# Reading a nanobody interface on the NlsA carrier domain

The nanobody studied here covers a mostly helical surface on the carrier domain of the nonribosomal peptide synthetase NlsA from Emericella nidulans. Isoleucines, a methionine and a tyrosine lie there alongside lysines and small polar residues.

Target sequence: HSEVTVEDRLKSIWSRVLAIPRDRISLDESFLALGGDSIAAITCMGYCKKQGMGVTVQDVLQSKSIRDLVTRVQEIK

Starting nanobody: EVQLVESGGGVVQPGGSLRLSCAASGFTDDYYILAWYRQAAGIERELIASIFSGGETLYVDSVKGRFTISRDNSENTMYLQMNSLRAEDTGLYYCARVEFDEDPKRYWGQGTLVTVSS

This is the structural model for those sequences.
């Protein structure tokens, strides 16, 4: 019953990091297109790691969308 | 009061080395990332290296193998060892700290200038 998907987690993290409402984050827009930058990407990496999701700053900045970023996430034990 | 203070910048010949320091004071959060950014004239600041509070490091491709980020936990100091310096490494180097507890927080130092010139 805890089926919060990686996509849902990333959407919430991007909402917090970018300070935009969650419903304005499309799964098909890039972090940069939504106004992110390299220091916001570090923050995103930090929140991801706290939730057991391994991504790099480069992953966040180079992904074309959340859907793309999901494919790069590595589980951290 | 929180503070980040960079030091160690200077003028060096191509192929030379410099060691930058970033002294942090007043910070209490355990979940953070420390990073080095650089800014060349007319360009936005760019990430070059980072170190997570747990010790994991990340480097951009242009500095891999030449730069090493490290940390002295007892002194609250981060370092950037820069070897095999190139003219393209010239710029203002900033220390940054990002905290990601409930609310994200970001802090910047004042910058230290590195000039790679013959």
């Amino acid at each position: 019953h805890s089926e919060v998907t990686v996509e849902d987690r990333l959407k919430s993290i991007w909402s917090r990091v970018l300070a935009i409402p969650r419903d304005r984050i499309s799964l098909d827009e890039s972090f940069l297109a939504l106004g992110g930058d390299s220091i916001a990407a570090i923050t995103c990496m930090g929140y991801c790691k706290k939730q057991g999701m391994g991504v790099t700053v480069q992953d966040v900045l180079q992904s074309k969308s959340i859907r793309d970023l999901v494919t790069r996430v590595q589980e951290i034990k | 009061e929180v503070q980040l203070v960079e030091s160690g910048g200077g003028v060096v010949q191509p192929g030379g080395s410099l060691r930058l320091s970033c002294a942090a004071s007043g910070f209490t959060d355990d979940y953070y990332i420390l990073a080095w950014y650089r800014q060349a004239a007319g360009i936005e600041r760019e990430l070059i290296a980072s170190i997570f509070s747990g010790g994991e490091t990340l480097y951009v491709d242009s500095v891999k193998g030449r730069f090493t980020i490290s940390r002295d936990n007892s002194e609250n100091t981060m370092y950037l060892q820069m070897n095999s310096l190139r003219a393209e490494d010239t710029g203002l180097y900033y220390c940054a700290r990002v905290e990601f507890d409930e609310d994200p927080k970001r802090y910047w130092g004042q910058g230290t200038l590195v000039t790679v010139s013959s």

All structures and binding outcomes here come from computation, not measurement. Each candidate is compared with the baseline, the best design so far, and its mutations are kept only if it is superior. Mutations are always in the binder, and numbering is sequential along each chain, without an antibody scheme.

## P104I

What happens when a CDR3 proline becomes isoleucine?

Prediction: P104I is expected to reduce affinity. Binder Pro104 rests against target Tyr47, whereas the mutant cannot be placed reliably. Isoleucine is also nonpolar, so the loss may lie in proline's compact shape or its restraint on the loop.

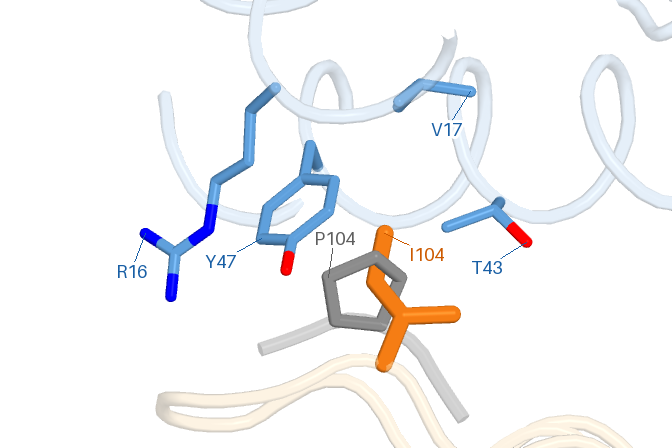
P104I near target Arg16, Thr43 and Tyr47, with the old side chain gray, the new one orange and target residues blue. Each close-up shows one of several predicted models, with close polar atoms joined by dashes; the discussion ignores those that don't recur across predictions.

## R106N

Does position 106 in CDR3 need a long, positive side chain?

Prediction: R106N is level with the baseline by the score. Asparagine lies against target Ile39 as arginine does, suggesting that this contact needs neither the charge nor the length.

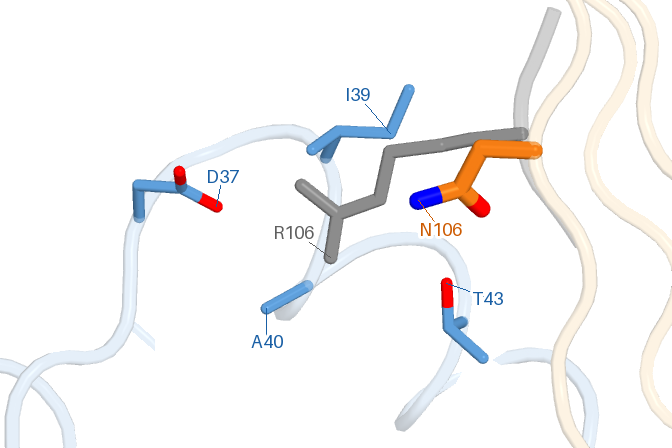
R106N with target Asp37, Ile39, Ala40 and Thr43.

## R106L

How does a hydrophobic leucine fare in the same place?

Prediction: Expected affinity is about the same with R106L. Leucine only grazes target Ile39, which arginine packs against, while binder Pro104 gains contact with target Thr43. These shifts may offset each other, and Arg106 stays.

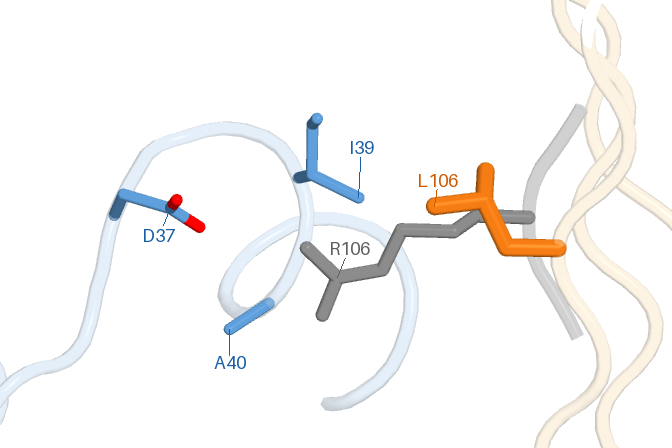
R106L beside target Asp37, Ile39 and Ala40.

## D103G

What if a CDR3 aspartate loses its side chain altogether?

Prediction: The D103G candidate is inferior by the score. Binder Asp103 only brushes target Tyr47, yet the mutant has no dependable binding geometry. So faint a contact explains little; glycine may instead make the loop too flexible.

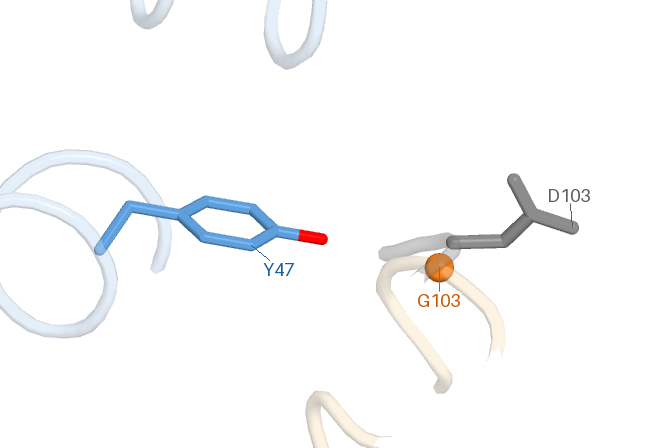
D103G next to target Tyr47.

## E56L

What follows from trading a CDR2 glutamate for leucine?

Prediction: E56L is expected to reduce affinity sharply. Binder Glu56 forms a salt bridge with target Lys49. Leucine cannot pair with that charge, a likely reason why the mutant's placement becomes uncertain.

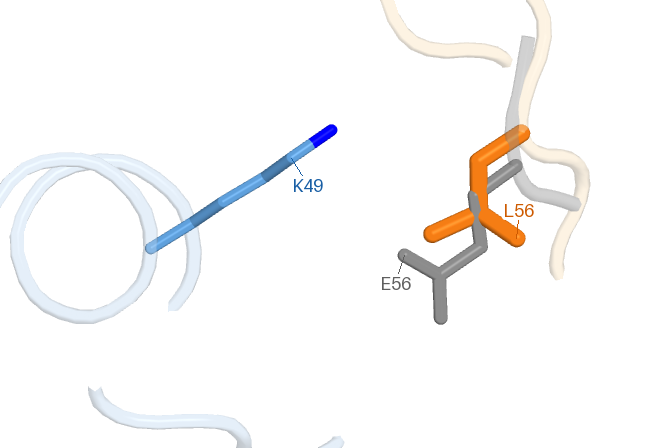
E56L with target Lys49.

## E102H

And if a glutamate in CDR3 becomes histidine?

Prediction: By the score, E102H is inferior. Binder Glu102 makes only glancing contact with target Arg16 and Tyr47, and no trustworthy complex emerges with histidine. The bulky ring may sit poorly in this loop, but the contacts leave the cause open.

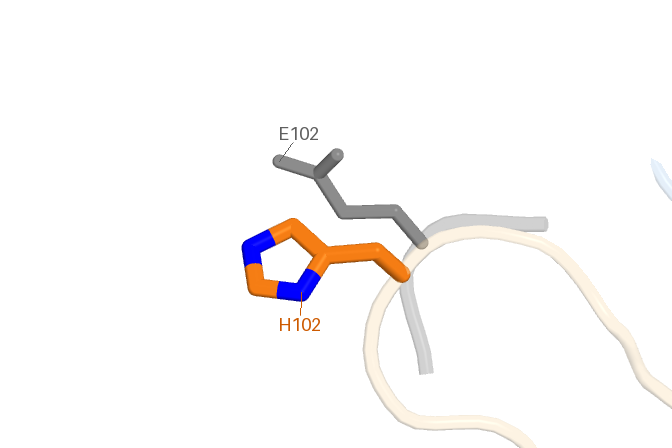
E102H, with no target residue close enough to be drawn.

## P104D

How does CDR3 respond to aspartate in place of its proline?

Prediction: Reduced affinity is expected for P104D. Proline's packing against target Tyr47 gives way to an unresolved arrangement. Aspartate both frees the backbone and puts a charge at a nonpolar contact, and either could be costly.

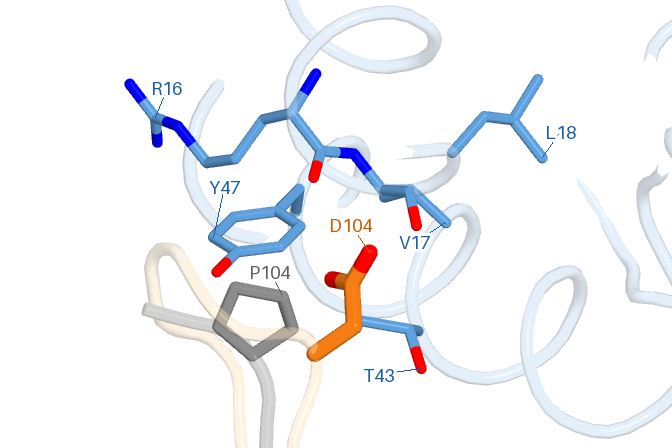
P104D laid onto the baseline pose, near target Arg16, Thr43 and Tyr47.

## V98L

What does one extra carbon do at the base of CDR3?

Prediction: V98L is inferior to the baseline by the score. Binder Val98 sits against target Ile39 and Thr43, while the leucine version finds no convincing fit. The space may suit a short, branched side chain better than a longer one.

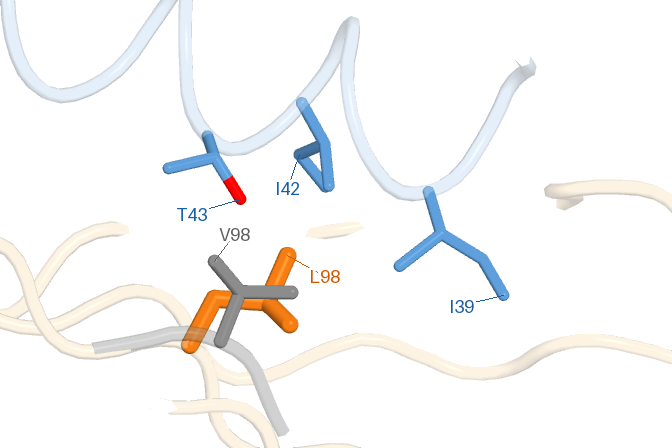
V98L among target Ile39, Ile42 and Thr43.

## I33L

Does it matter where a side chain in CDR1 branches?

Prediction: I33L is expected to leave affinity essentially unchanged, so it is not kept. Both isomers contact target Ile42. Binder Tyr31 gains a hydrogen bond to the backbone of target Gly46, and binder Phe100 and Pro104 reach target Thr43. In exchange, binder Leu47 leaves target Val57, and binder Asp101 loses its salt bridge to target Lys50. The gains and losses appear to cancel.

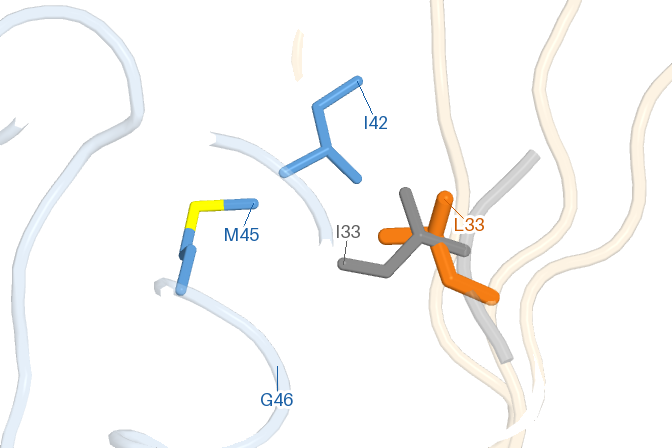
I33L facing target Ile42, Met45 and Gly46.

## F52Y+E56R

What comes of adding a hydroxyl and reversing a charge, both in CDR2?

Prediction: F52Y+E56R is far inferior by the score. In the baseline, binder Phe52 leans on target Lys49 while binder Glu56 pairs with its charge; the double mutant cannot be positioned with confidence. Repulsion between arginine and lysine is plausible and agrees with E56L, though the tyrosine's share is unknown.

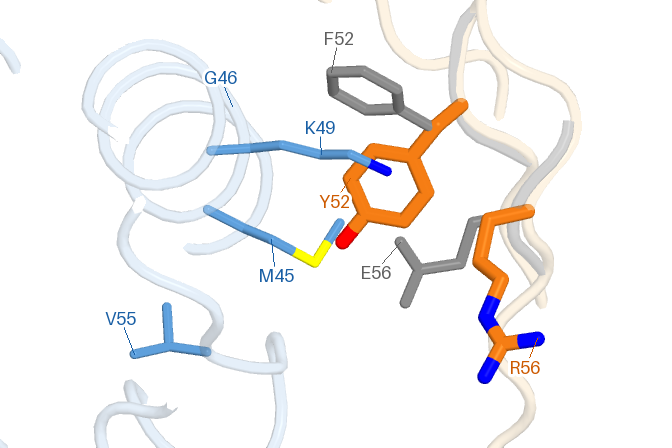
F52Y+E56R laid onto the baseline pose, with target Met45, Gly46, Lys49 and Val55.

## P104M

How does a flexible, nonpolar methionine compare with the CDR3 proline?

Prediction: P104M is expected to reduce affinity. Binder Pro104 touches target Tyr47, but the methionine variant yields no reliable complex. Branched, charged and flexible replacements all fall short, which points to something particular to proline, probably the ring that restricts the loop's backbone.

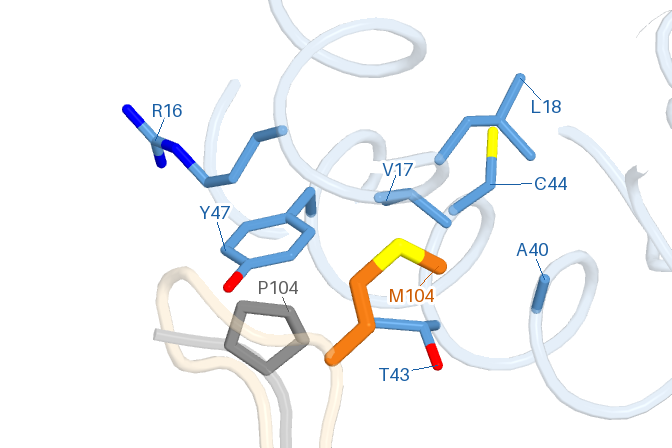
P104M laid onto the baseline pose, near target Arg16, Thr43 and Tyr47.

## R106E

What does a charge reversal do in CDR3?

Prediction: R106E is expected to enhance affinity, and it joins the baseline. Glutamate packs against target Ile39 just as arginine does, with no new salt bridge, so the contacts do not explain the gain. Because neutral asparagine and leucine make little difference here, the negative charge may be what helps, perhaps through longer-range electrostatics.

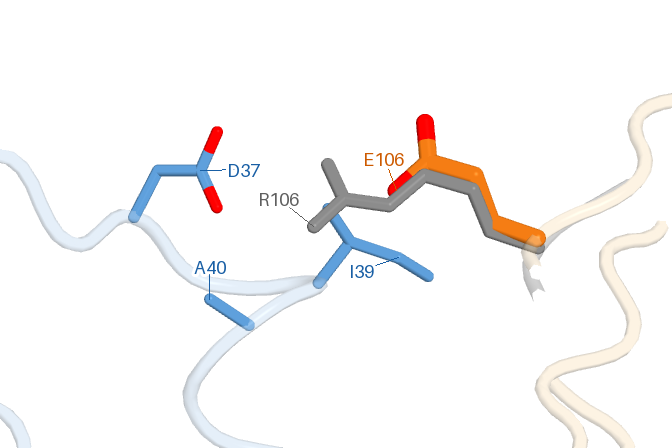
R106E near target Asp37, Ile39 and Ala40.

## S50R

What if a small CDR2 serine becomes a long, charged arginine?

Prediction: A large reduction in affinity is expected from S50R. Binder Ser50 just reaches target Met45, and with arginine the binding orientation is no longer clear. This largely nonpolar part of the target may offer neither room for the side chain nor a partner for its charge.

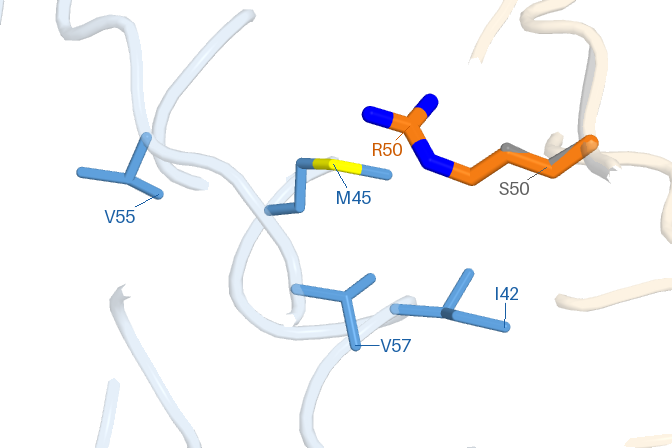
S50R laid onto the baseline pose, among target Ile42, Met45, Val55 and Val57.

## F100Y

What difference does a hydroxyl make on the CDR3 phenylalanine?

Prediction: F100Y is superior by the score and is carried forward with R106E. Tyrosine keeps the ring's contacts with target Gly46, Tyr47 and Lys50, and binder Val98 picks up packing against target Thr43 relative to the baseline. No new hydrogen bond appears for the hydroxyl, so the benefit may come from a subtle change in how the loop settles.

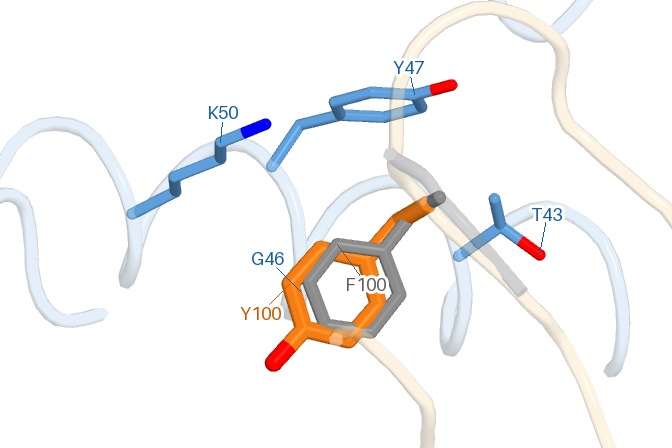
F100Y against target Thr43, Gly46, Tyr47 and Lys50.

## Y100L

How does an aliphatic side chain do at that same position?

Prediction: Y100L is expected to reduce affinity, so Tyr100 remains. Leucine still meets target Gly46 and Tyr47 and adds Thr43, but gives up Lys50. Binder Asp101 also loses its salt bridge to that lysine, and binder Val98 parts from target Ile42.

There are gains too: binder Leu58 reaches target Val57, binder Pro104 meets target Thr43, and binder Asp103 forms a salt bridge with target Arg16. They apparently do not compensate. Both phenylalanine and tyrosine reach target Lys50, which suggests that a flat ring spans this stretch of helix better.

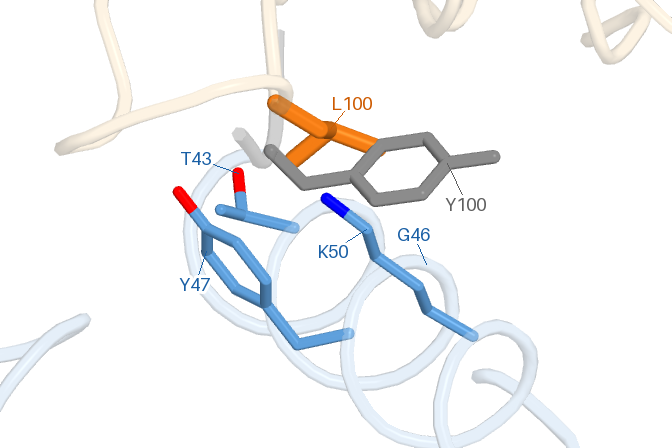
Y100L with target Thr43, Gly46, Tyr47 and Lys50.

## I33A+L58D

What happens when a CDR1 isoleucine shrinks to alanine and a CDR2 leucine becomes aspartate?

Prediction: Together, I33A+L58D is expected to enhance affinity, and both mutations enter the baseline. Alanine only skims target Ile42, where isoleucine packs. At binder position 58, leucine's contact with target Met45 gives way to an aspartate that hydrogen bonds to the backbone of target Val57 and Gln58 and rests against Gln58.

The neighbors adjust. Binder Phe52 shifts from target Lys49 onto Ile42 and Gly46, and binder Leu47 gains target Ser38. Binder Tyr37 loses both its packing against target Ile42 and its hydrogen bond to the backbone of target Ile39. Aspartate is well suited to the exposed backbone amides at the start of a helix, and alanine may leave room for the phenylalanine. Neither mutation is tested alone, so the credit belongs to the pair.

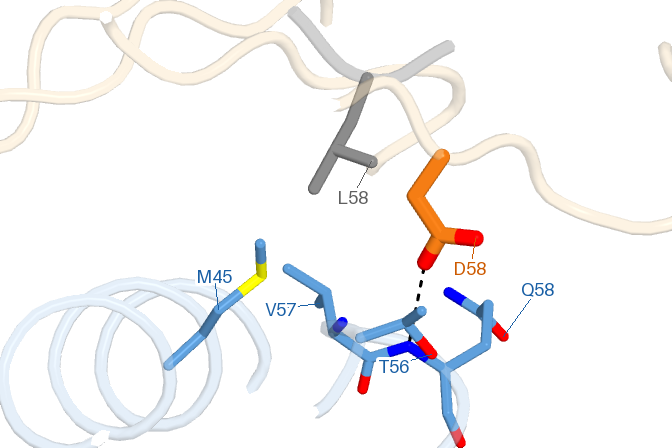
L58D with target Met45, Thr56, Val57 and Gln58.

## Y31F+A35D

What results from removing a hydroxyl and adding a carboxylate, both in CDR1?

Prediction: By the score, Y31F+A35D is far inferior. In the baseline, binder Tyr31 lies against target Lys50 and binder Ala35 lightly touches target Ile42; the double mutant has no settled position on the target. Burying a charge beside the isoleucine is a plausible cause, although its effect cannot be separated from that of the lost hydroxyl.

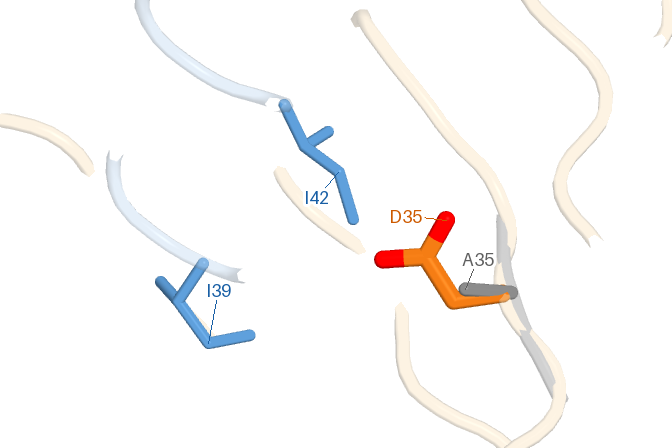
A35D laid onto the baseline pose, beside target Ile39 and Ile42.

## E102N

How does a shorter, neutral amide compare with the glutamate at position 102 in CDR3?

Prediction: E102N is expected to leave affinity about the same, and Glu102 stays. Either residue hydrogen bonds to target Arg16 through its own backbone, which may be why the exchange matters so little. The charge seems dispensable in this baseline, though the earlier histidine result cautions against assuming that any side chain will do.

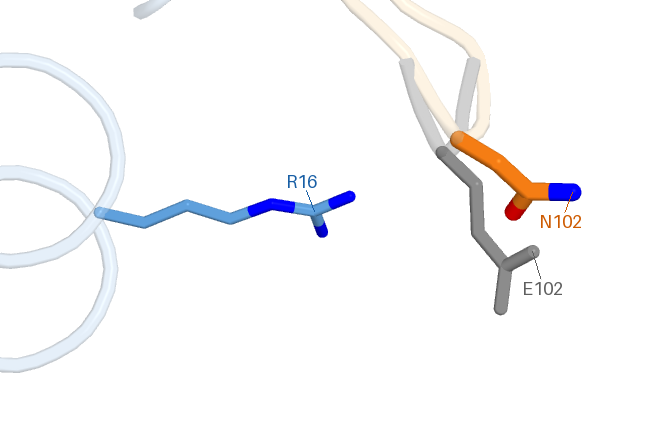
E102N next to target Arg16.

## I33A+L58D+F100Y+R106E

The best design overall carries these four mutations. It is far superior to the starting nanobody by the score, and its interface is predicted with confidence.

Final nanobody: EVQLVESGGGVVQPGGSLRLSCAASGFTDDYYALAWYRQAAGIERELIASIFSGGETDYVDSVKGRFTISRDNSENTMYLQMNSLRAEDTGLYYCARVEYDEDPKEYWGQGTLVTVSS

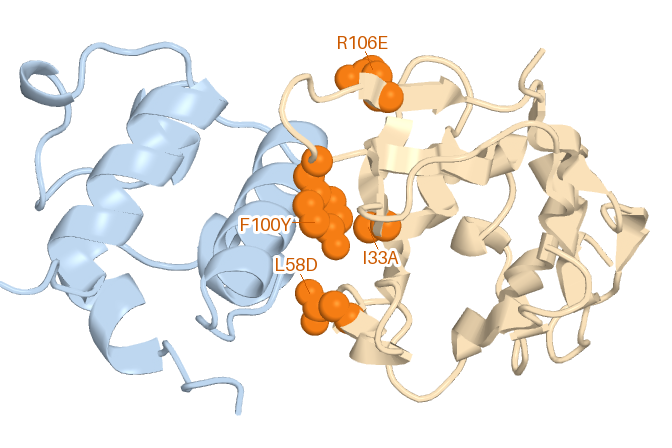
The whole final complex, with the target pale blue, the binder pale orange and the side chains of I33A+L58D+F100Y+R106E as orange spheres.

## What does this target want from a binder?

The predictions favor a nonpolar center over target Ile39 and Ile42, covered by binder Tyr37, Leu47 and Trp108 from the framework, together with Phe52 and a compact Val98. In CDR3 they favor an aromatic ring at position 100, preferably tyrosine, lying across target Thr43, Gly46, Tyr47 and Lys50, and a proline at position 104.

Around that center, acidic side chains do well. Binder Glu56 pairs with target Lys49, and binder Asp58, introduced alongside Ala33, meets the backbone of target Val57 and Gln58. Glutamate is also preferred at binder position 106, for reasons the contacts do not reveal.

The largest predicted losses come from candidates that replace binder Glu56 or put a charged side chain at the small binder positions 35 and 50, though the change at 35 is seen only in a pair. The predictions also argue against leucine at 98 or 100, histidine at 102, glycine at 103 and giving up Pro104.